# Substitutions in a minibinder against a Paenibacillus UPF0102 protein

The starting design was a helical minibinder of 66 residues that could not be placed with confidence on its target, the UPF0102 protein SAMN03159341_106202 from Paenibacillus.

Target sequence: MNKQLTRKQLGALGEELAWTYLEEQHYELIEKNWRCRTGEIDLIVMEDSCLVFVEVRTRSGSPLFGTPQESVNAKKQQQVMETAQFYVHRYQKQHLQLRFDVISIITTKTGTQVSLNHLVNAF

Starting binder sequence: MTPAEFVEWLADGLRRLELSGGQSLYLYYQYAKANRLSDAEAQRVFRAFLVPFRELFEEDEREARQ

The predicted pose of the binder on its target:
């Protein structure tokens, strides 16, 4: 009996694993899956006085096959930046320091975490 | 400083790896505040800033593939 996750289930699991990690690192959760017309931000969190926008990337597979290209592509970075700008304007957070992080997670096909890499200030 | 000069200044900092995306967005807000830009003016500056930001990361992607 082999219970493989769909891509949607894997994404949701990855976001939960990322938040569990950030909570252990003493981040404060502000929003999950905040959305506006330009896109979605997976996690918005606070570290001290810094507002951090987190993009979560999750895939299943072997870490040996995984390439070092865990970065978010340029179009997605632009989308996240534009979406973050709307968030900051809407909730009047222009006074805060801002940061964009990436959390890259590799799991097995059944959802067991193999690795988690937190790229602080990724873009 | 004009909007065009500001955008080029940000692009320069990004190319030199002296600024991150988050720092650049913060500086954009400080620029908009200091120059009392309307929402429409601020949005035009923001969109002009996005061009060099995207170009920088597209260059990195091409180099990583080589």
């Amino acid at each position: 009996m082999n219970k493989q996750l769909t891509r949607k289930q894997l994404g949701a699991l990855g976001e939960e694993l990322a938040w569990t990690y950030l909570e252990e690192q003493h981040y404060e959760l502000i929003e999950k899956n905040w959305r506006c017309r330009t896109g979605e931000i997976d996690l918005i969190v606070m570290e001290d006085s810094c507002l951090v926008f987190v993009e979560v990337r999750t895939r299943s597979g072997s870490p040996l096959f995984g390439t070092p290209q865990e970065s978010v592509n340029a179009k997605k970075q632009q989308q996240v930046m534009e979406t973050a700008q709307f968030y900051v304007h809407r909730y009047q957070k222009q006074h805060l320091q801002l940061r964009f992080d990436v959390i890259s997670i590799i799991t097995t096909k059944t959802g067991t975490q193999v690795s988690l890499n937190h790229l602080v200030n990724a873009f | 400083m004009t909007p065009a000069e500001f955008v080029e200044w940000l692009a320069d900092g990004l190319r030199r790896l002296e600024l991150s995306g988050g720092q650049s967005l913060y500086l954009y807000y400080q620029y908009a505040k200091a120059n009392r830009l309307s929402d429409a003016e601020a949005q035009r500056v923001f969109r002009a800033f996005l061009v060099p930001f995207r170009e920088l990361f597209e260059e990195d992607e091409r180099e990583a593939r080589q």

All structures and outcomes here were computed rather than measured, with each effect judged by comparing predicted complexes. Every variant made one substitution in the running best binder, initially the starting design.

## 1. F46A

What F46A did, in the prediction, was reduce binding. It cut an aromatic side chain in binder helix 3 down to a methyl group. Lost hydrophobic surface may have been the cause, but neither version had a reliable placement from which to read contacts.

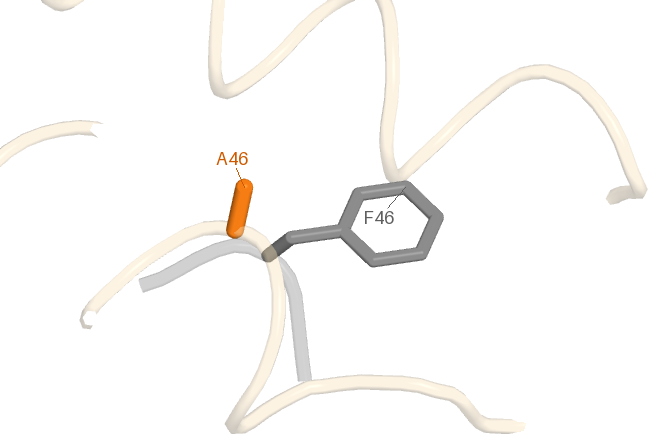
F46A, with the old binder laid onto the new pose, the old side chain gray and the new one orange; target residues, blue in close-ups, are too distant to appear. Only one of the repeated predictions is pictured each time, with dashes for its possible hydrogen bonds; the text follows the consensus of the predictions, so the two can differ.

## 2. G22Q

Compared with the running best, the binder carrying G22Q showed a loss of predicted affinity. A long polar side chain appeared in helix 2 where there had been none. The pose was uncertain before and after, so contacts could not explain the loss.

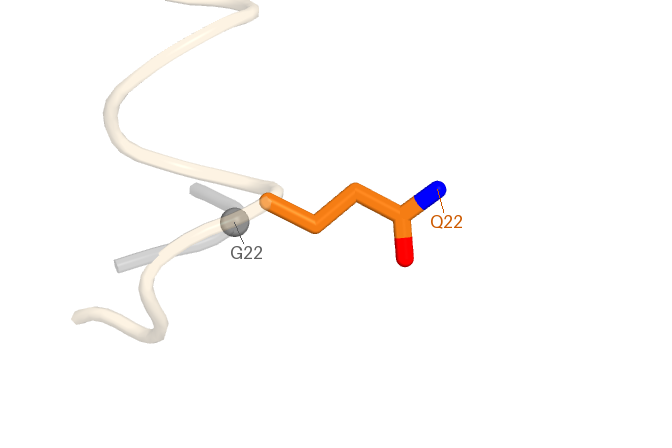
G22Q, with the old binder overlaid on the new pose and no target residue near enough to draw.

## 3. R54Q

Predicted binding after R54Q was reduced. The substitution exchanged a positive charge in binder helix 3 for a shorter, neutral amide. With neither version reliably docked, no particular target contact could be blamed.

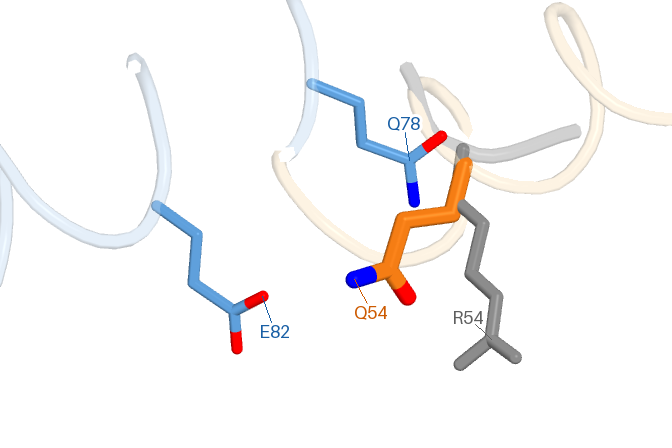
R54Q near target Q78 and E82, with the old binder overlaid on the new pose.

## 4. G22M

G22M was expected to impair binding. Flexible, hydrophobic methionine thus fell short of glycine in helix 2, as polar glutamine had. The binder's placement remained unresolved.

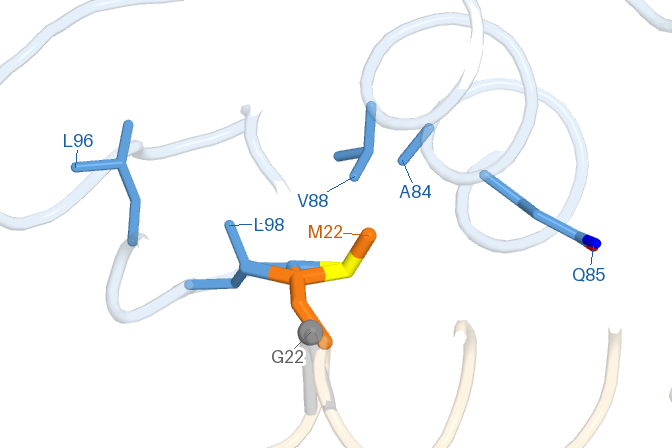
G22M near target A84, Q85, V88, L96 and L98, with the old binder overlaid on the new pose.

## 5. G22L

According to the prediction, the G22L variant bound worse than the running best. Again there were no dependable contacts to inspect. Since glutamine, methionine and leucine all lost to glycine, added bulk seemed a likelier cause than polarity.

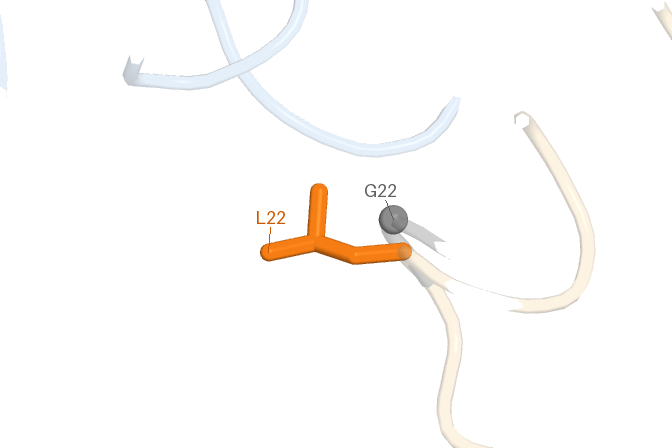
G22L, with the old binder overlaid on the new pose and no target residue within drawing range.

## 6. L25I

What L25I did, essentially, was leave predicted binding as it was. Moving the branch point of this helix 2 side chain preserved its size and hydrophobicity, and the pose stayed uncertain. The starting design remained the running best.

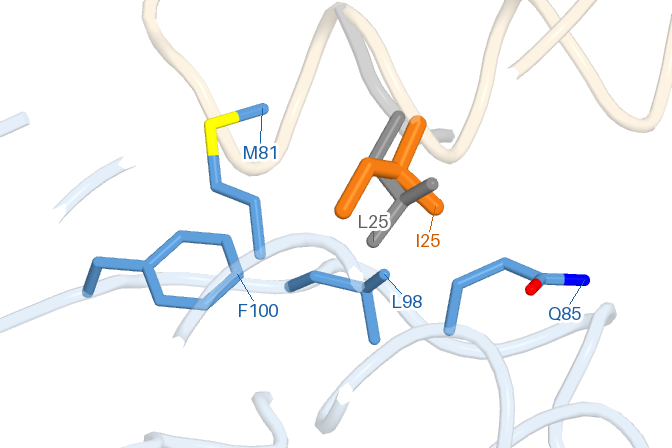
L25I with target M81, Q85, L98 and F100.

## 7. Y29F

Relative to the running best, the binder carrying Y29F showed a large gain in predicted affinity. The binder now took a well-defined position, with F29 in helix 2 resting against target Q85, V88 and Q94.

Phenylalanine is tyrosine without the hydroxyl. Burying a hydroxyl is costly unless it finds a hydrogen-bond partner, so its removal may have let the ring settle beside target V88. Y29F was carried forward.

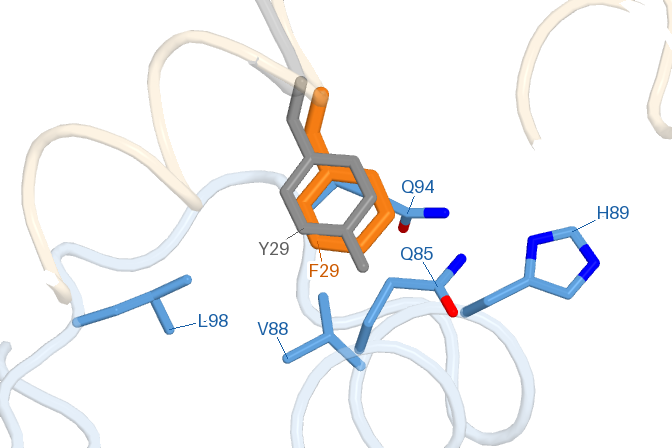
Y29F with target Q85, V88, H89, Q94 and L98.

## 8. L56I

Modelled binding after L56I was greatly improved. Neither leucine nor isoleucine at this helix 3 position held a consistent contact with the target, and elsewhere binder L50 lost its contact with target M81.

The contacts did not explain the gain. One possibility is that isoleucine, which branches closer to the backbone, adjusted how the binder's own helices fitted together. L56I joined Y29F in the running best.

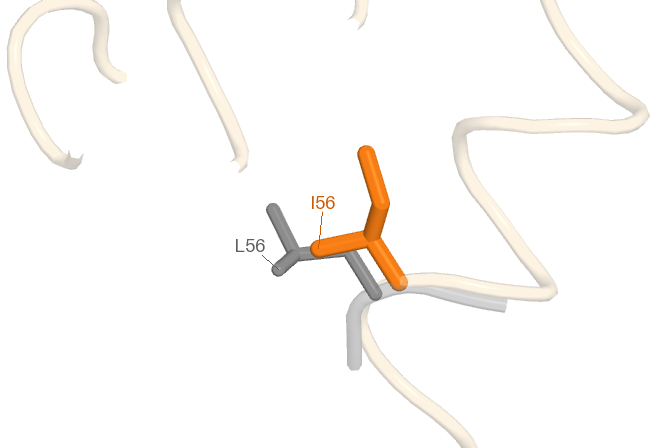
L56I, with no target residue close enough to show.

## 9. L50K

L50K was predicted to impair binding severely. In helix 3, L50 had lain against target E82, whereas lysine found no lasting partner despite that nearby negative charge. The pose shifted: binder F53 reached target A74, while binder R54 lost its packing against target K75 and Q78 and its hydrogen bond to Q78.

A charged group was apparently a poor replacement for leucine's nonpolar surface. An opposite charge nearby does not guarantee a salt bridge.

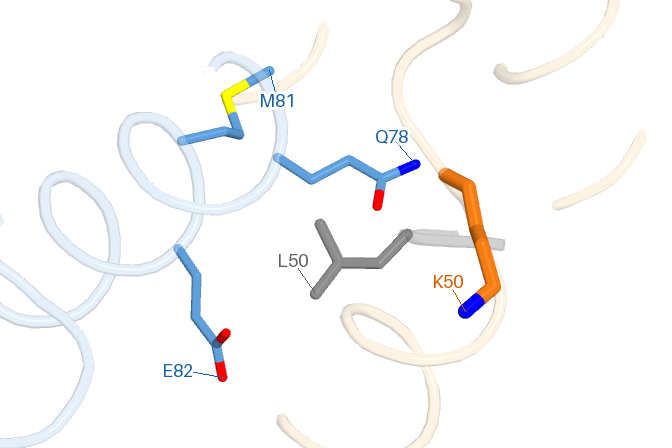
L50K with target Q78, M81 and E82.

## 10. F46K

According to the prediction, the F46K variant bound far worse than the running best. The F46 ring in helix 3 had covered target M81, E82 and Q85, and with lysine there the binder could no longer be placed reliably. Together with F46A, this suggested that the site needed a broad hydrophobic face, which neither a methyl group nor a charged chain supplies.

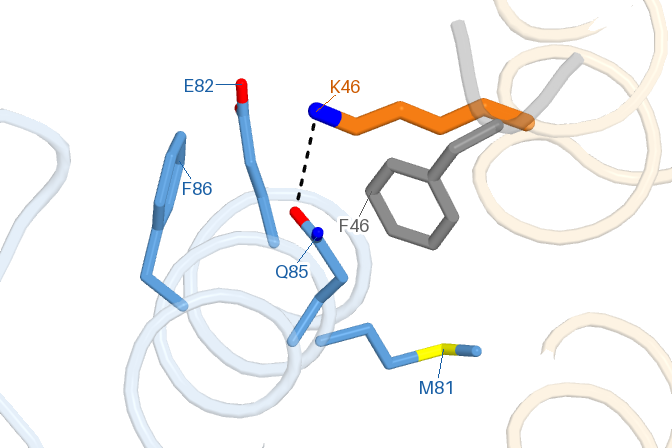
F46K with target M81, E82, Q85 and F86.

## 11. F53W

What F53W did was weaken computed binding. In helix 3, F53 had sat against target Q77, Q78 and M81. Tryptophan kept Q78 and M81 but traded Q77 for target F123, which binder F57 ceased to contact. Binder F29 also reached target L98, and binder R47 came near the like-charged target R37.

The larger ring may have disturbed the local fit, with charge repulsion perhaps adding to the cost.

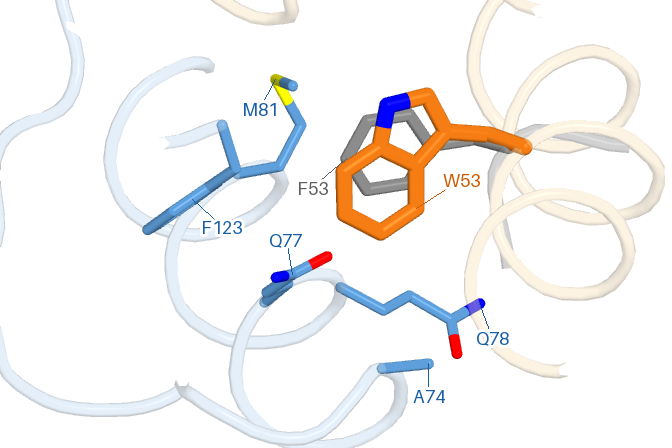
F53W with target A74, Q77, Q78, M81 and F123.

## 12. G22Q

Compared with the running best, which now held Y29F and L56I, the binder carrying G22Q showed a large loss of predicted affinity. G22 had just grazed target L98, R99, F100 and F123, and with glutamine the pose became uncertain.

Helix 2 probably approached this target strand too closely to admit a long side chain. That reading also fitted the earlier losses with glutamine, methionine and leucine.

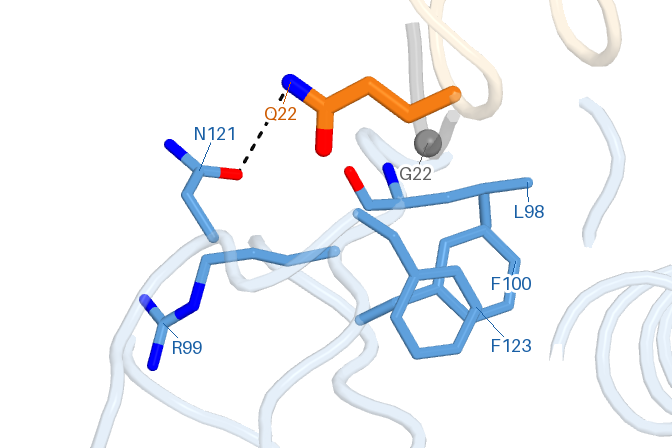
G22Q with target L98, R99, F100, N121 and F123.

## 13. F57A

Predicted binding after F57A was improved. F57 in helix 3 had contacted target A74, Q77 and F123, of which alanine retained only A74. Elsewhere, however, binder Y26 gained packing against target L98, binder L50 against target M81, and binder R54 against target A74.

Removing the ring may have let both helices seat more snugly, outweighing the contacts it had made. F57A was carried forward alongside Y29F and L56I.

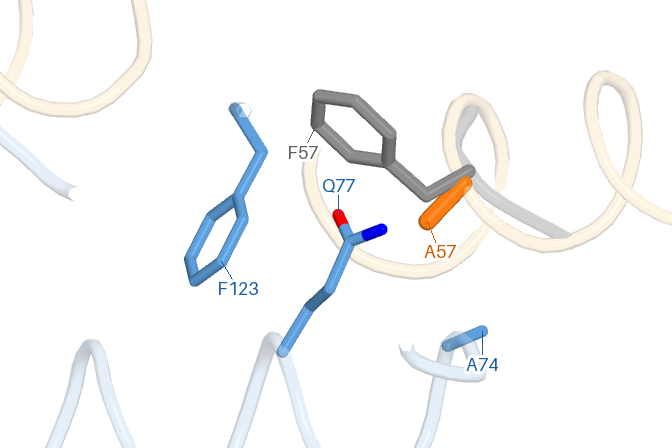
F57A with target A74, Q77 and F123.

## 14. Y28Q

Y28Q was expected to make little difference to binding. Y28 in helix 2 had only brushed target Q85, and glutamine made no persistent contact. Binder F49 picked up target M81, while binder L25 lost target F100. Position 28 appeared to be peripheral, and the running best kept its tyrosine.

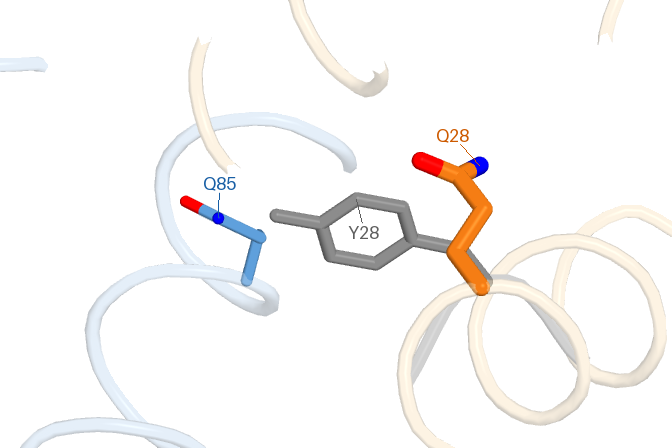
Y28Q with target Q85.

## 15. F53S

According to the prediction, the F53S variant bound far worse than the running best. Where phenylalanine had spanned target Q77, Q78 and M81, serine scarcely reached M81. Binder L25 and F46 also lost target M81, and binder Y26 lost target L98. New contacts from binder F49 to target M81 and binder L50 to target Q78 did not compensate.

Given that tryptophan had also lost, phenylalanine seemed to fill this space without crowding it.

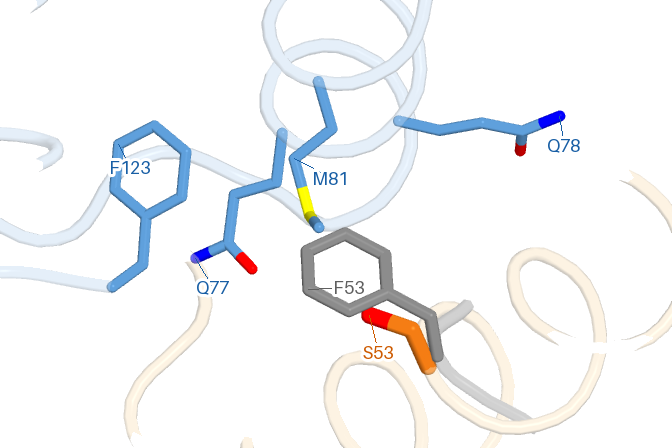
F53S with target Q77, Q78, M81 and F123.

## 16. L50F

What L50F did was sharply reduce predicted binding. Leucine had nestled against target M81 and E82, whereas phenylalanine met Q78 and E82 and gave up M81. The rigid ring may have been unable to fit beside the methionine. With L50K, this suggested that position 50 depended on shape as well as hydrophobicity.

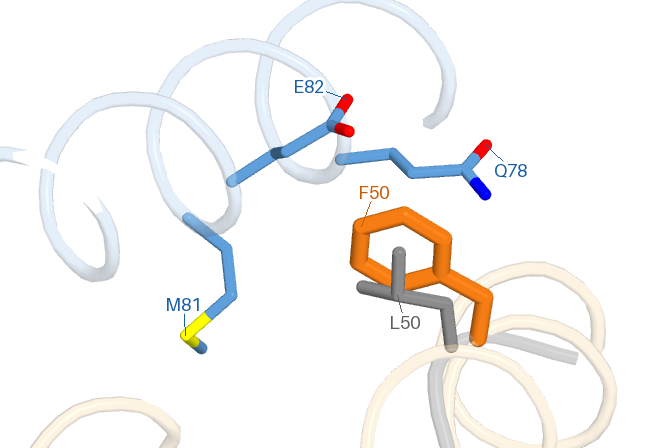
L50F with target Q78, M81 and E82.

## 17. E61D

In comparison to the running best, the binder carrying E61D showed about the same predicted affinity. E61 in helix 3 had leaned against target N73 and A74 and hydrogen-bonded to the A74 backbone. The shorter aspartate lost the packing against A74 but kept N73 and the hydrogen bond, which may be why it was tolerated. E61 was retained.

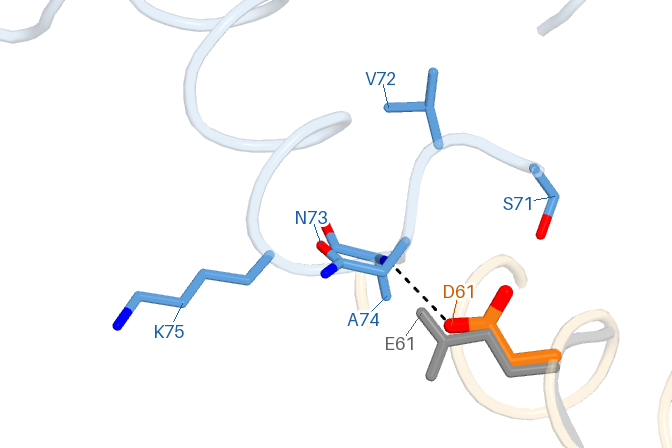
E61D with target S71, V72, N73, A74 and K75.

## 18. R47Q

Computed binding after R47Q was essentially unchanged. R47 in helix 3 had formed a salt bridge with target E82, which glutamine only skimmed, and binder L50 gained a contact with target Q78. The salt bridge may have contributed little, as is common where water competes for the charges, or the new contact may have offset its loss. R47 was retained.

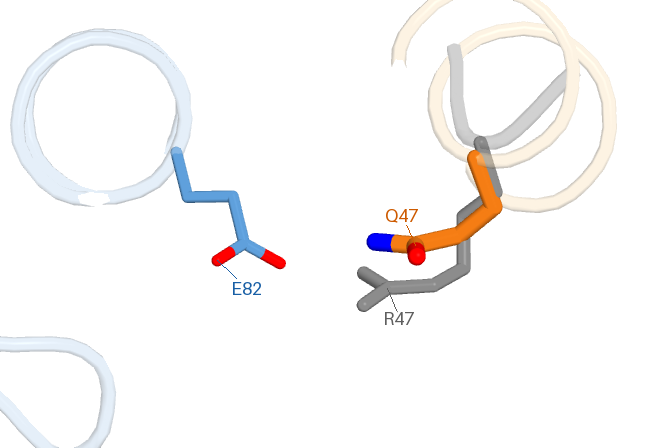
R47Q with target E82.

## The overall best design

The best design combined Y29F, L56I and F57A. It was predicted to bind far better than the starting design, and its interface was modelled with confidence.

Final binder sequence: MTPAEFVEWLADGLRRLELSGGQSLYLYFQYAKANRLSDAEAQRVFRAFLVPFREIAEEDEREARQ

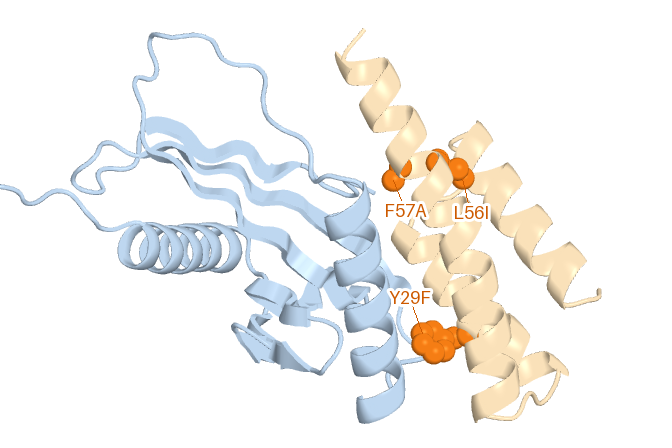
The whole final complex, with the target pale blue, the binder pale orange and the side chains changed by Y29F, L56I and F57A as orange spheres.

## What this target wants from a binder

The predictions favored hydrophobic side chains of well-matched size around target M81. On binder helix 3, that meant phenylalanine at 46, leucine at 50 and phenylalanine at 53. On helix 2, L25 bridged target M81 and the strand residues L98 and F100, Y26 lay against target L96 and L98, and position 29 preferred a ring without a hydroxyl beside target V88.

Small residues were favored on the flank of this patch: glycine at binder 22, next to the backbone hydrogen bond between binder G21 and target F123, and alanine at binder 57, facing target A74. Isoleucine was preferred at binder 56, apparently through an indirect effect.

Hydrogen bonds bordered the patch, running from binder S20, Q30, D39, Q43, R54 and E61 to target N121, the Q94 backbone, H89, Q85, Q78 and the A74 backbone, respectively. Of these, only R54 and E61 were varied: arginine did better than glutamine at 54 in the starting design, and either acid served at 61. Binder positions 28 and 47 tolerated glutamine.

The predictions argued against long side chains at binder 22, lysine at 46 or 50, stripping the ring from 46 or 53, and oversized rings at 50, 53 or 57.